The target is a BlaI/MecI/CopY family transcriptional regulator from Kordiimonas, possibly a single domain of it: MSKNIKLSDQQYQIVRALWELGEGSAKDVQHHIKELNLAHTTVGTILTRLEKKGVLVSEPRGRQRIFKAIVSEEDIQQNMVSSLVSTLFKGNASSLLAHLVRENEFSDDDLEEIRSLLDNNKNQGE

The starting binder is a nanobody: QVQLQESGGGLVQAGGSLRLSCAASGSVSSSYNMTWYRQAPGKQREWVATMLSSGRKSYASSVEGRFTLSRDNAKNTVYLQMNSLKPEDTAVYYCNLIQSGDQYWGQGTQVTVSS

Predicted complex (target, then binder):
Amino acid sequence: MSKNIKLSDQQYQIVRALWELGEGSAKDVQHHIKELNLAHTTVGTILTRLEKKGVLVSEPRGRQRIFKAIVSEEDIQQNMVSSLVSTLFKGNASSLLAHLVRENEFSDDDLEEIRSLLDNNKNQGE
Amino acid sequence: QVQLQESGGGLVQAGGSLRLSCAASGSVSSSYNMTWYRQAPGKQREWVATMLSSGRKSYASSVEGRFTLSRDNAKNTVYLQMNSLKPEDTAVYYCNLIQSGDQYWGQGTQVTVSS
């Protein structure tokens, strides 16, 4: 069955920890993101929920359960951005971009990188 | 909008090999993740192997060293080469595709390994 994957900020941080670790137990993840100050049981609960969402898989390894991400960061970012565009910007990506420009969310380096990407798409012949 | 078709299952003797294919059709993105699961009768579905969109591969410990993933991007197909098959590998094998946060499942292909 098809399923939309949407992550809270906290869920995203845990999945990102697994991308950086490759794989890990709840203890490994907790240690990796210790600055978030999450209890071990909280991390375990979130990992289990992420597995039920189809974001992670796990297998037992000795006395621990080892988790891995089965989605890419780009895939999740695409989904979250698409959801934002559809729900808050009426499906109009240019409205999101205009919002970011008005809020000064782009540095000069960001704008130059964006210009380069746009020029590449315009010159479709790579 | 994406359809998955598994193939390559069948009956094989222990120690033998099979190659499963999972072909994706429809609105397939250039960036997708594909995972193989299996389910034996009376058991829970278990993870087997994953090919991330980056090409990174991972395997369950029970199959590592015996199973190998590969991808043909032109055909939107991921393969699972299964070597040194054991009776314990007998199951229905399912492929799962995730793109842009949407999940799609195939119908499964039976693999039976006789002793």

Numbering runs sequentially along each chain, not by an antibody scheme. Every structure and outcome here is a prediction, not an experimental result.

The site combines target strands (Val57, Glu59, Lys68), loops (Ile5, Ile70, Val71) and helical residues (Lys53, Asp75). The nanobody's framework covers Val57 and hydrogen-bonds to Glu59, its CDR2 rests on Ile70, and its CDR3 reaches the target's N-terminus and Asp75. Each candidate mutates the working design, the best nanobody so far.

Problem: Is Tyr32 to Asn, in CDR1, a predicted gain or loss for binding?

Solution: Seemingly a loss. Tyr32 has no lasting contact with the target, yet with Asn the complex cannot be placed reliably. The contacts do not explain why.

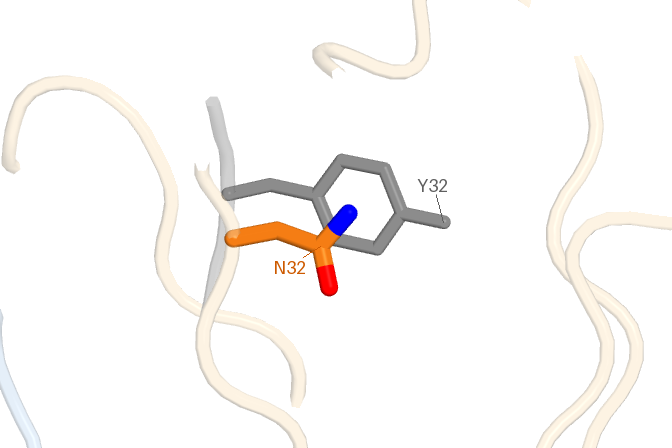
Tyr32 to Asn, with no target residue near enough to draw; close-ups show old side chains gray, new ones orange and target residues blue. Here and below, any dashes link polar atoms that lie close in one sampled model; some don't hold up in repeat predictions, and the text doesn't count them.

Problem: Does Ser58 to Ala, in CDR2, hold the target more firmly?

Solution: No, less firmly, by prediction. Ser58 only grazes the target's Lys68, and Ala leaves the binding position uncertain. The lost hydroxyl may matter, though it makes no hydrogen bond to the target.

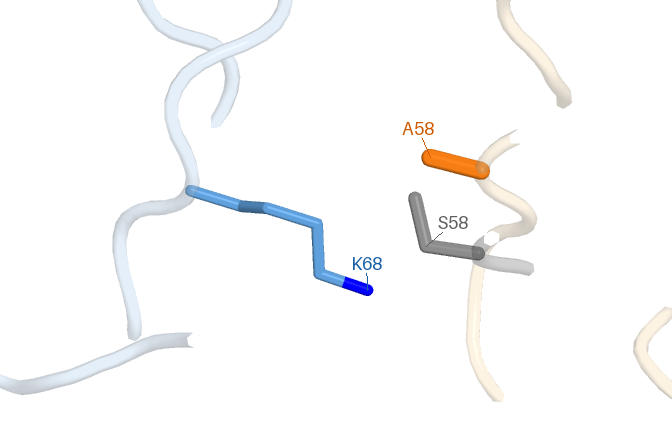
Ser58 to Ala, with the target's Lys68.

Problem: We need a binder at least as good as the working design. Does Ser100 to Asp, in CDR3, clear that bar?

Solution: No, it is predicted to fall short. Ser100 hydrogen-bonds to the target's Gln78 and, through its backbone, to Asp75. With Asp, no dependable arrangement emerges, plausibly because two negative charges would meet.

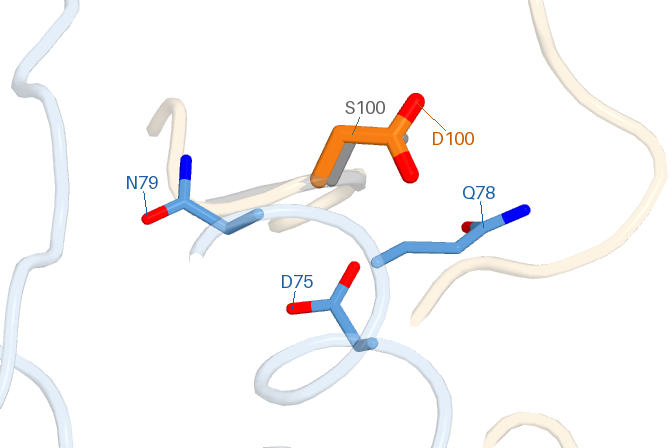
Ser100 to Asp, laid onto the earlier pose, with the target's Asp75, Gln78 and Asn79.

Problem: Weaker or stronger: the binder with Thr35 to Ser, in CDR1?

Solution: Weaker, as modelled. Thr35 brushes the target's Ile70. Ser keeps the hydroxyl and drops a methyl group, and even that leaves the docking unsettled.

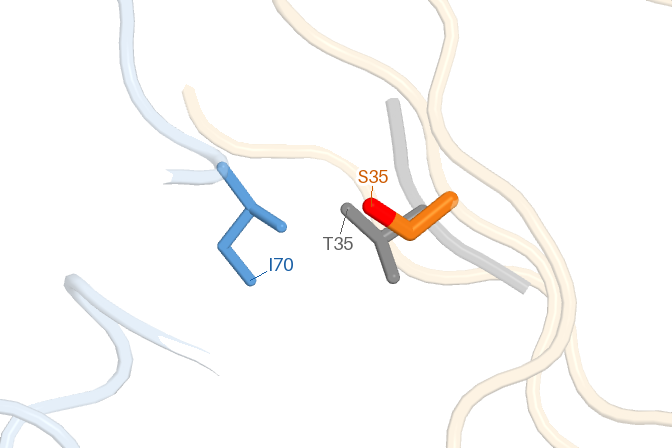
Thr35 to Ser, with the target's Ile70.

Problem: In which direction does Thr35 to Arg push predicted binding?

Solution: Downward. Again the complex has no reliable geometry. A long, charged side chain probably suits the space beside the target's hydrophobic Ile70 poorly.

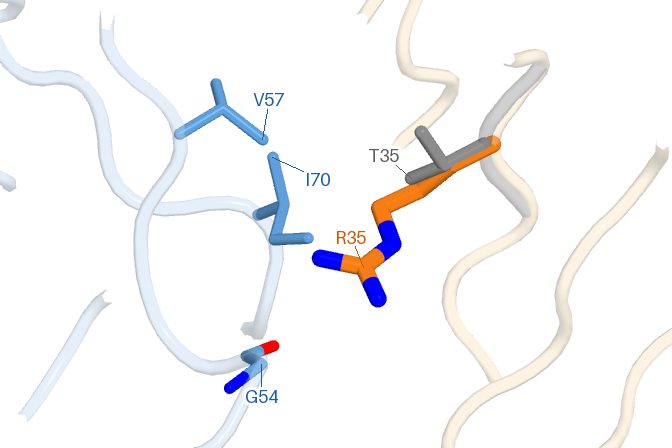
Thr35 to Arg, laid onto the earlier pose, with the target's Gly54, Val57 and Ile70.

Problem: Is Tyr104 to Phe, in CDR3, a gain or a loss?

Solution: Seemingly neither; the prediction is a wash. Tyr104 lies against the target's Ser2, whereas Phe keeps no persistent contact, so that interaction appears dispensable. We keep Tyr.

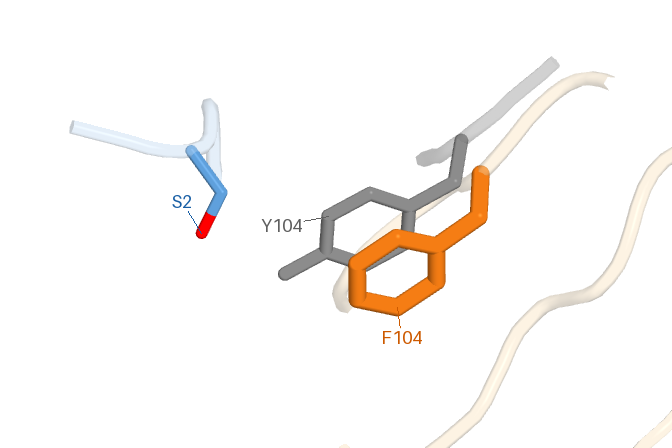
Tyr104 to Phe, with the target's Ser2.

Problem: Does Thr35 to Ile leave the target bound more firmly?

Solution: No, the computed hold is looser. Ile might seem a natural partner for the target's Ile70, but the placement becomes uncertain. Smaller, charged and more hydrophobic replacements all lose, suggesting that this position needs Thr's particular size and polarity.

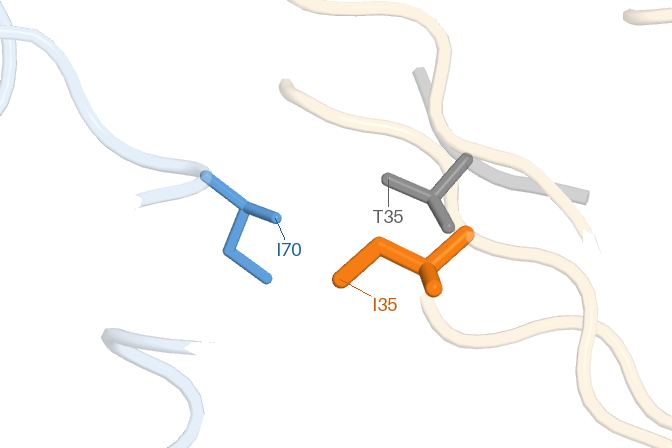
Thr35 to Ile, with the target's Ile70.

Problem: Does Leu52 to Met, in CDR2, at least match the working design?

Solution: Yes, and it is predicted to surpass it. Both residues nestle against the target's Ile70, so the contacts alone do not explain the gain. Unbranched, flexible Met may mould itself better to that surface. Met52 joins the working design.

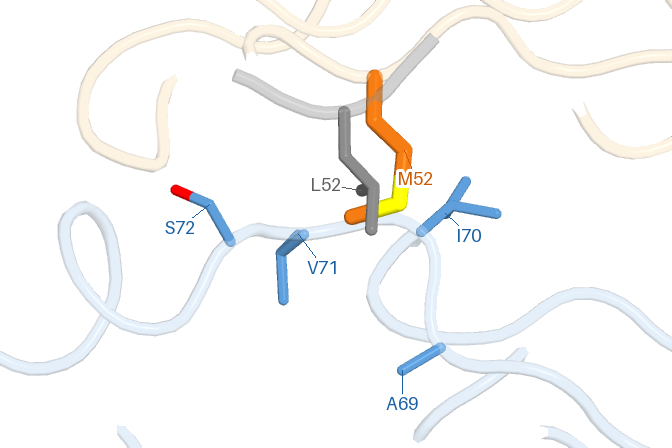
Leu52 to Met, with the target's Ala69, Ile70, Val71 and Ser72.

Problem: Weaker or stronger: the binder with Ser100 to Gly?

Solution: Stronger, in the prediction. With Met52 present, Ser100 only skims the target's Asn4, Asp75, Gln78 and Asn79. Gly makes a backbone hydrogen bond to Asp75, and the binder's Asn33 gains a bond to that same residue. Removing the side chain probably lets the loop approach more closely. Gly100 is carried forward.

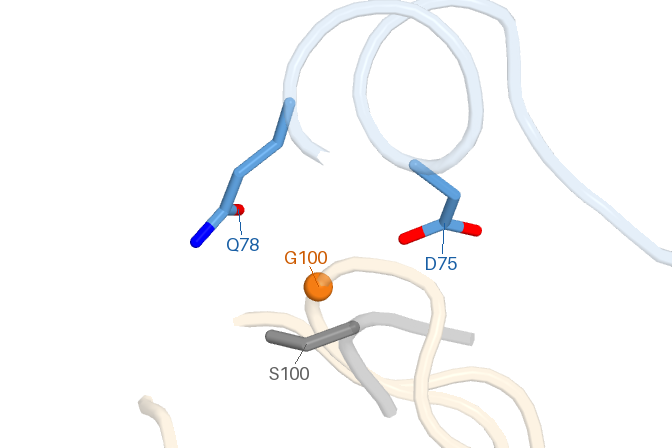
Ser100 to Gly, with the target's Asp75 and Gln78.

Problem: Which way does Asn33 to Asp, in CDR1, move predicted binding?

Solution: Steeply downward. Asn33 hydrogen-bonds to the target's Asp75 and Ile70 backbone, while the Asp candidate finds no trustworthy placement. Asn's amide can donate hydrogen bonds; charged Asp cannot, and would probably repel Asp75 too.

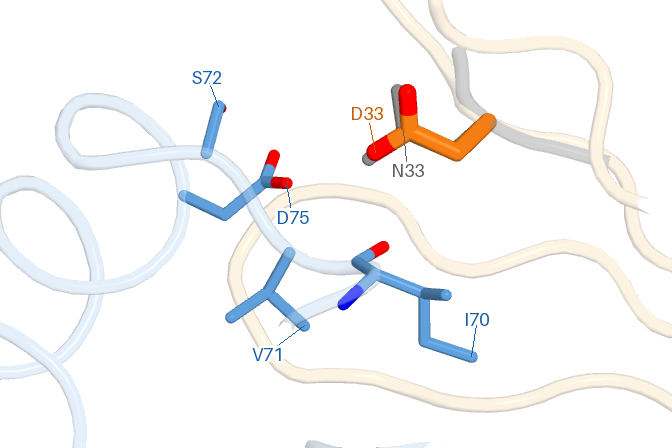
Asn33 to Asp, laid onto the earlier pose, with the target's Ile70, Val71, Ser72 and Asp75.

Problem: Is Gly101 to Tyr, in CDR3, a gain or a loss in predicted binding?

Solution: Seemingly a loss. Gly101 pairs backbone to backbone with the target's Ile5. Tyr instead presses against Asn4, Ile5 and Asn79, and the binder's Asn33 and Gly100 both lose their bonds to Asp75. The new packing apparently does not repay the lost hydrogen bonds.

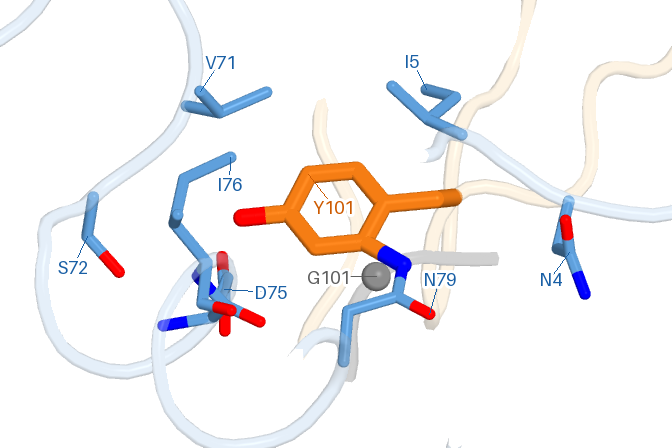
Gly101 to Tyr, with the target's Asn4, Ile5, Val71, Ser72, Asp75, Ile76 and Asn79.

Problem: Does Ile98 to Leu, in CDR3, grip the target more firmly?

Solution: Yes, more firmly, as modelled. Ile98 sits against the target's Ile5 and Val71; Leu only lightly meets these, Lys53 and Gly54. The binder shifts, and its Gln103 gains a hydrogen bond to the target's Lys52 backbone. Meanwhile, the binder's Asn33 loses both its bonds, and its Tyr37 leaves the target's Val57. These losses make the gain hard to explain, but moving the side chain's branch point may permit a better overall seating. Leu98 enters the working design.

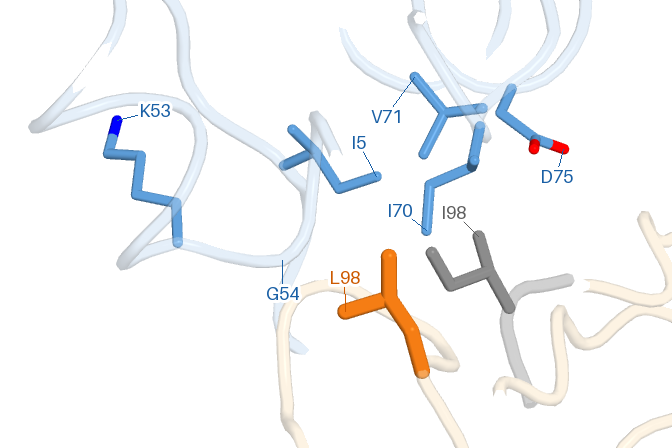
Ile98 to Leu, with the target's Ile5, Lys53, Gly54, Ile70, Val71 and Asp75.

Problem: Does Tyr32 to Asn, tried on this working design, meet its standard?

Solution: Yes, it is predicted to roughly match it. Neither residue engages the target consistently. The mutation that hurt the starting binder is now tolerated, so its effect depends on the surrounding design. Tyr32 stays.

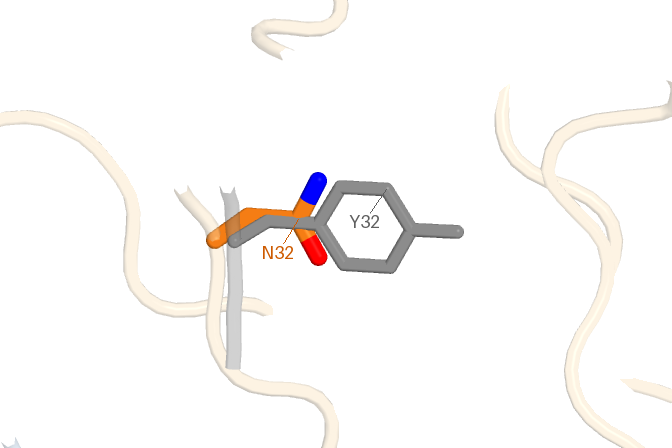
Tyr32 to Asn, with no target residue near enough to draw.

Problem: Weaker or stronger: the binder with Gly100 to Ser?

Solution: Weaker, by prediction. In the shifted complex, Gly100 shares a backbone hydrogen bond with the target's Asn4. Ser loses it and merely brushes Lys3, Asn4 and Ile5. Gly wins in both arrangements, suggesting that a side chain here hinders close backbone contact. We retain Gly100.

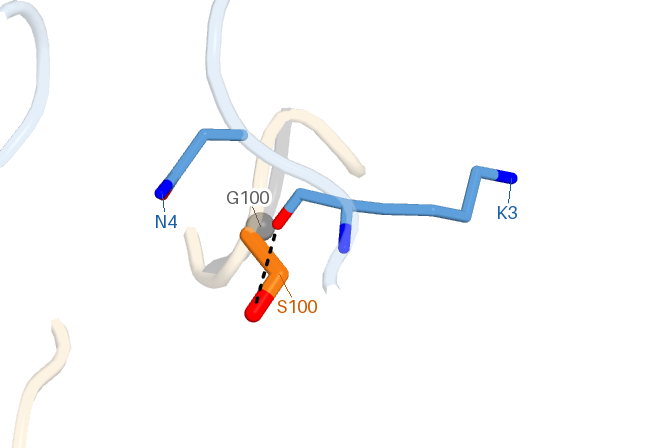
Gly100 to Ser, with the target's Lys3 and Asn4.

Problem: In which direction does Met52 to Leu push predicted binding?

Solution: Sharply downward. Leu still rests on the target's Ile70, and the binder's Asn33 even regains its bond to that residue's backbone. The contacts do not account for the drop, but comparisons in both directions favor Met52, which stays.

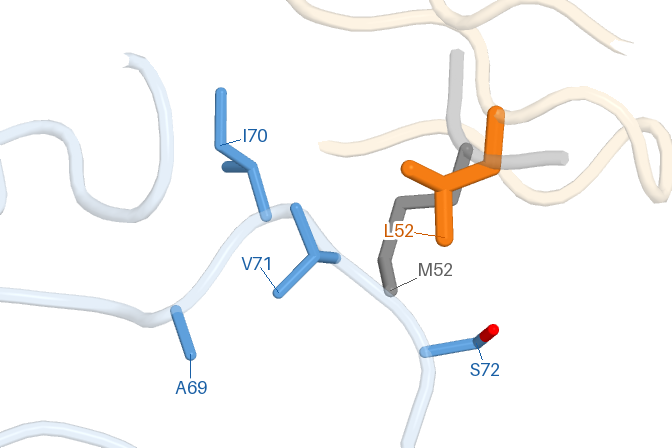
Met52 to Leu, with the target's Ala69, Ile70, Val71 and Ser72.

The best design overall carries Leu52 to Met, Ile98 to Leu and Ser100 to Gly. It is predicted to bind far better than the start, with moderate confidence in its interface.

Its sequence is: QVQLQESGGGLVQAGGSLRLSCAASGSVSSSYNMTWYRQAPGKQREWVATMMSSGRKSYASSVEGRFTLSRDNAKNTVYLQMNSLKPEDTAVYYCNLLQGGDQYWGQGTQVTVSS

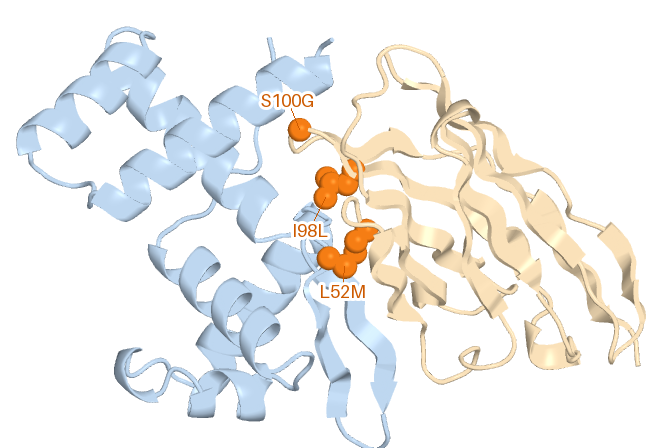
The final complex, with the target pale blue, the binder pale orange and the changed side chains as orange spheres.

What does this target want? The predictions favor covering its Ile70 with the binder's Thr50 and a flexible, hydrophobic Met52. In the framework, aromatic Trp47 lies over the target's Val57 and Glu59, and small, polar Ser61 hydrogen-bonds to Glu59. In CDR3, Gly100 bonds to the target's Asn4 backbone, and Gln103's amide reaches the backbone of Lys52 and Lys53. Thr50, Trp47, Ser61 and Gln103 are never varied, so their support comes from contacts alone.

The predictions also favor Leu over Ile at binder position 98, and keeping Thr35 and Ser58 despite their light contacts. They argue against a side chain at 100, a bulky ring at 101, Leu at 52, and negative charge at 33 or 100 when those positions face the target's Asp75.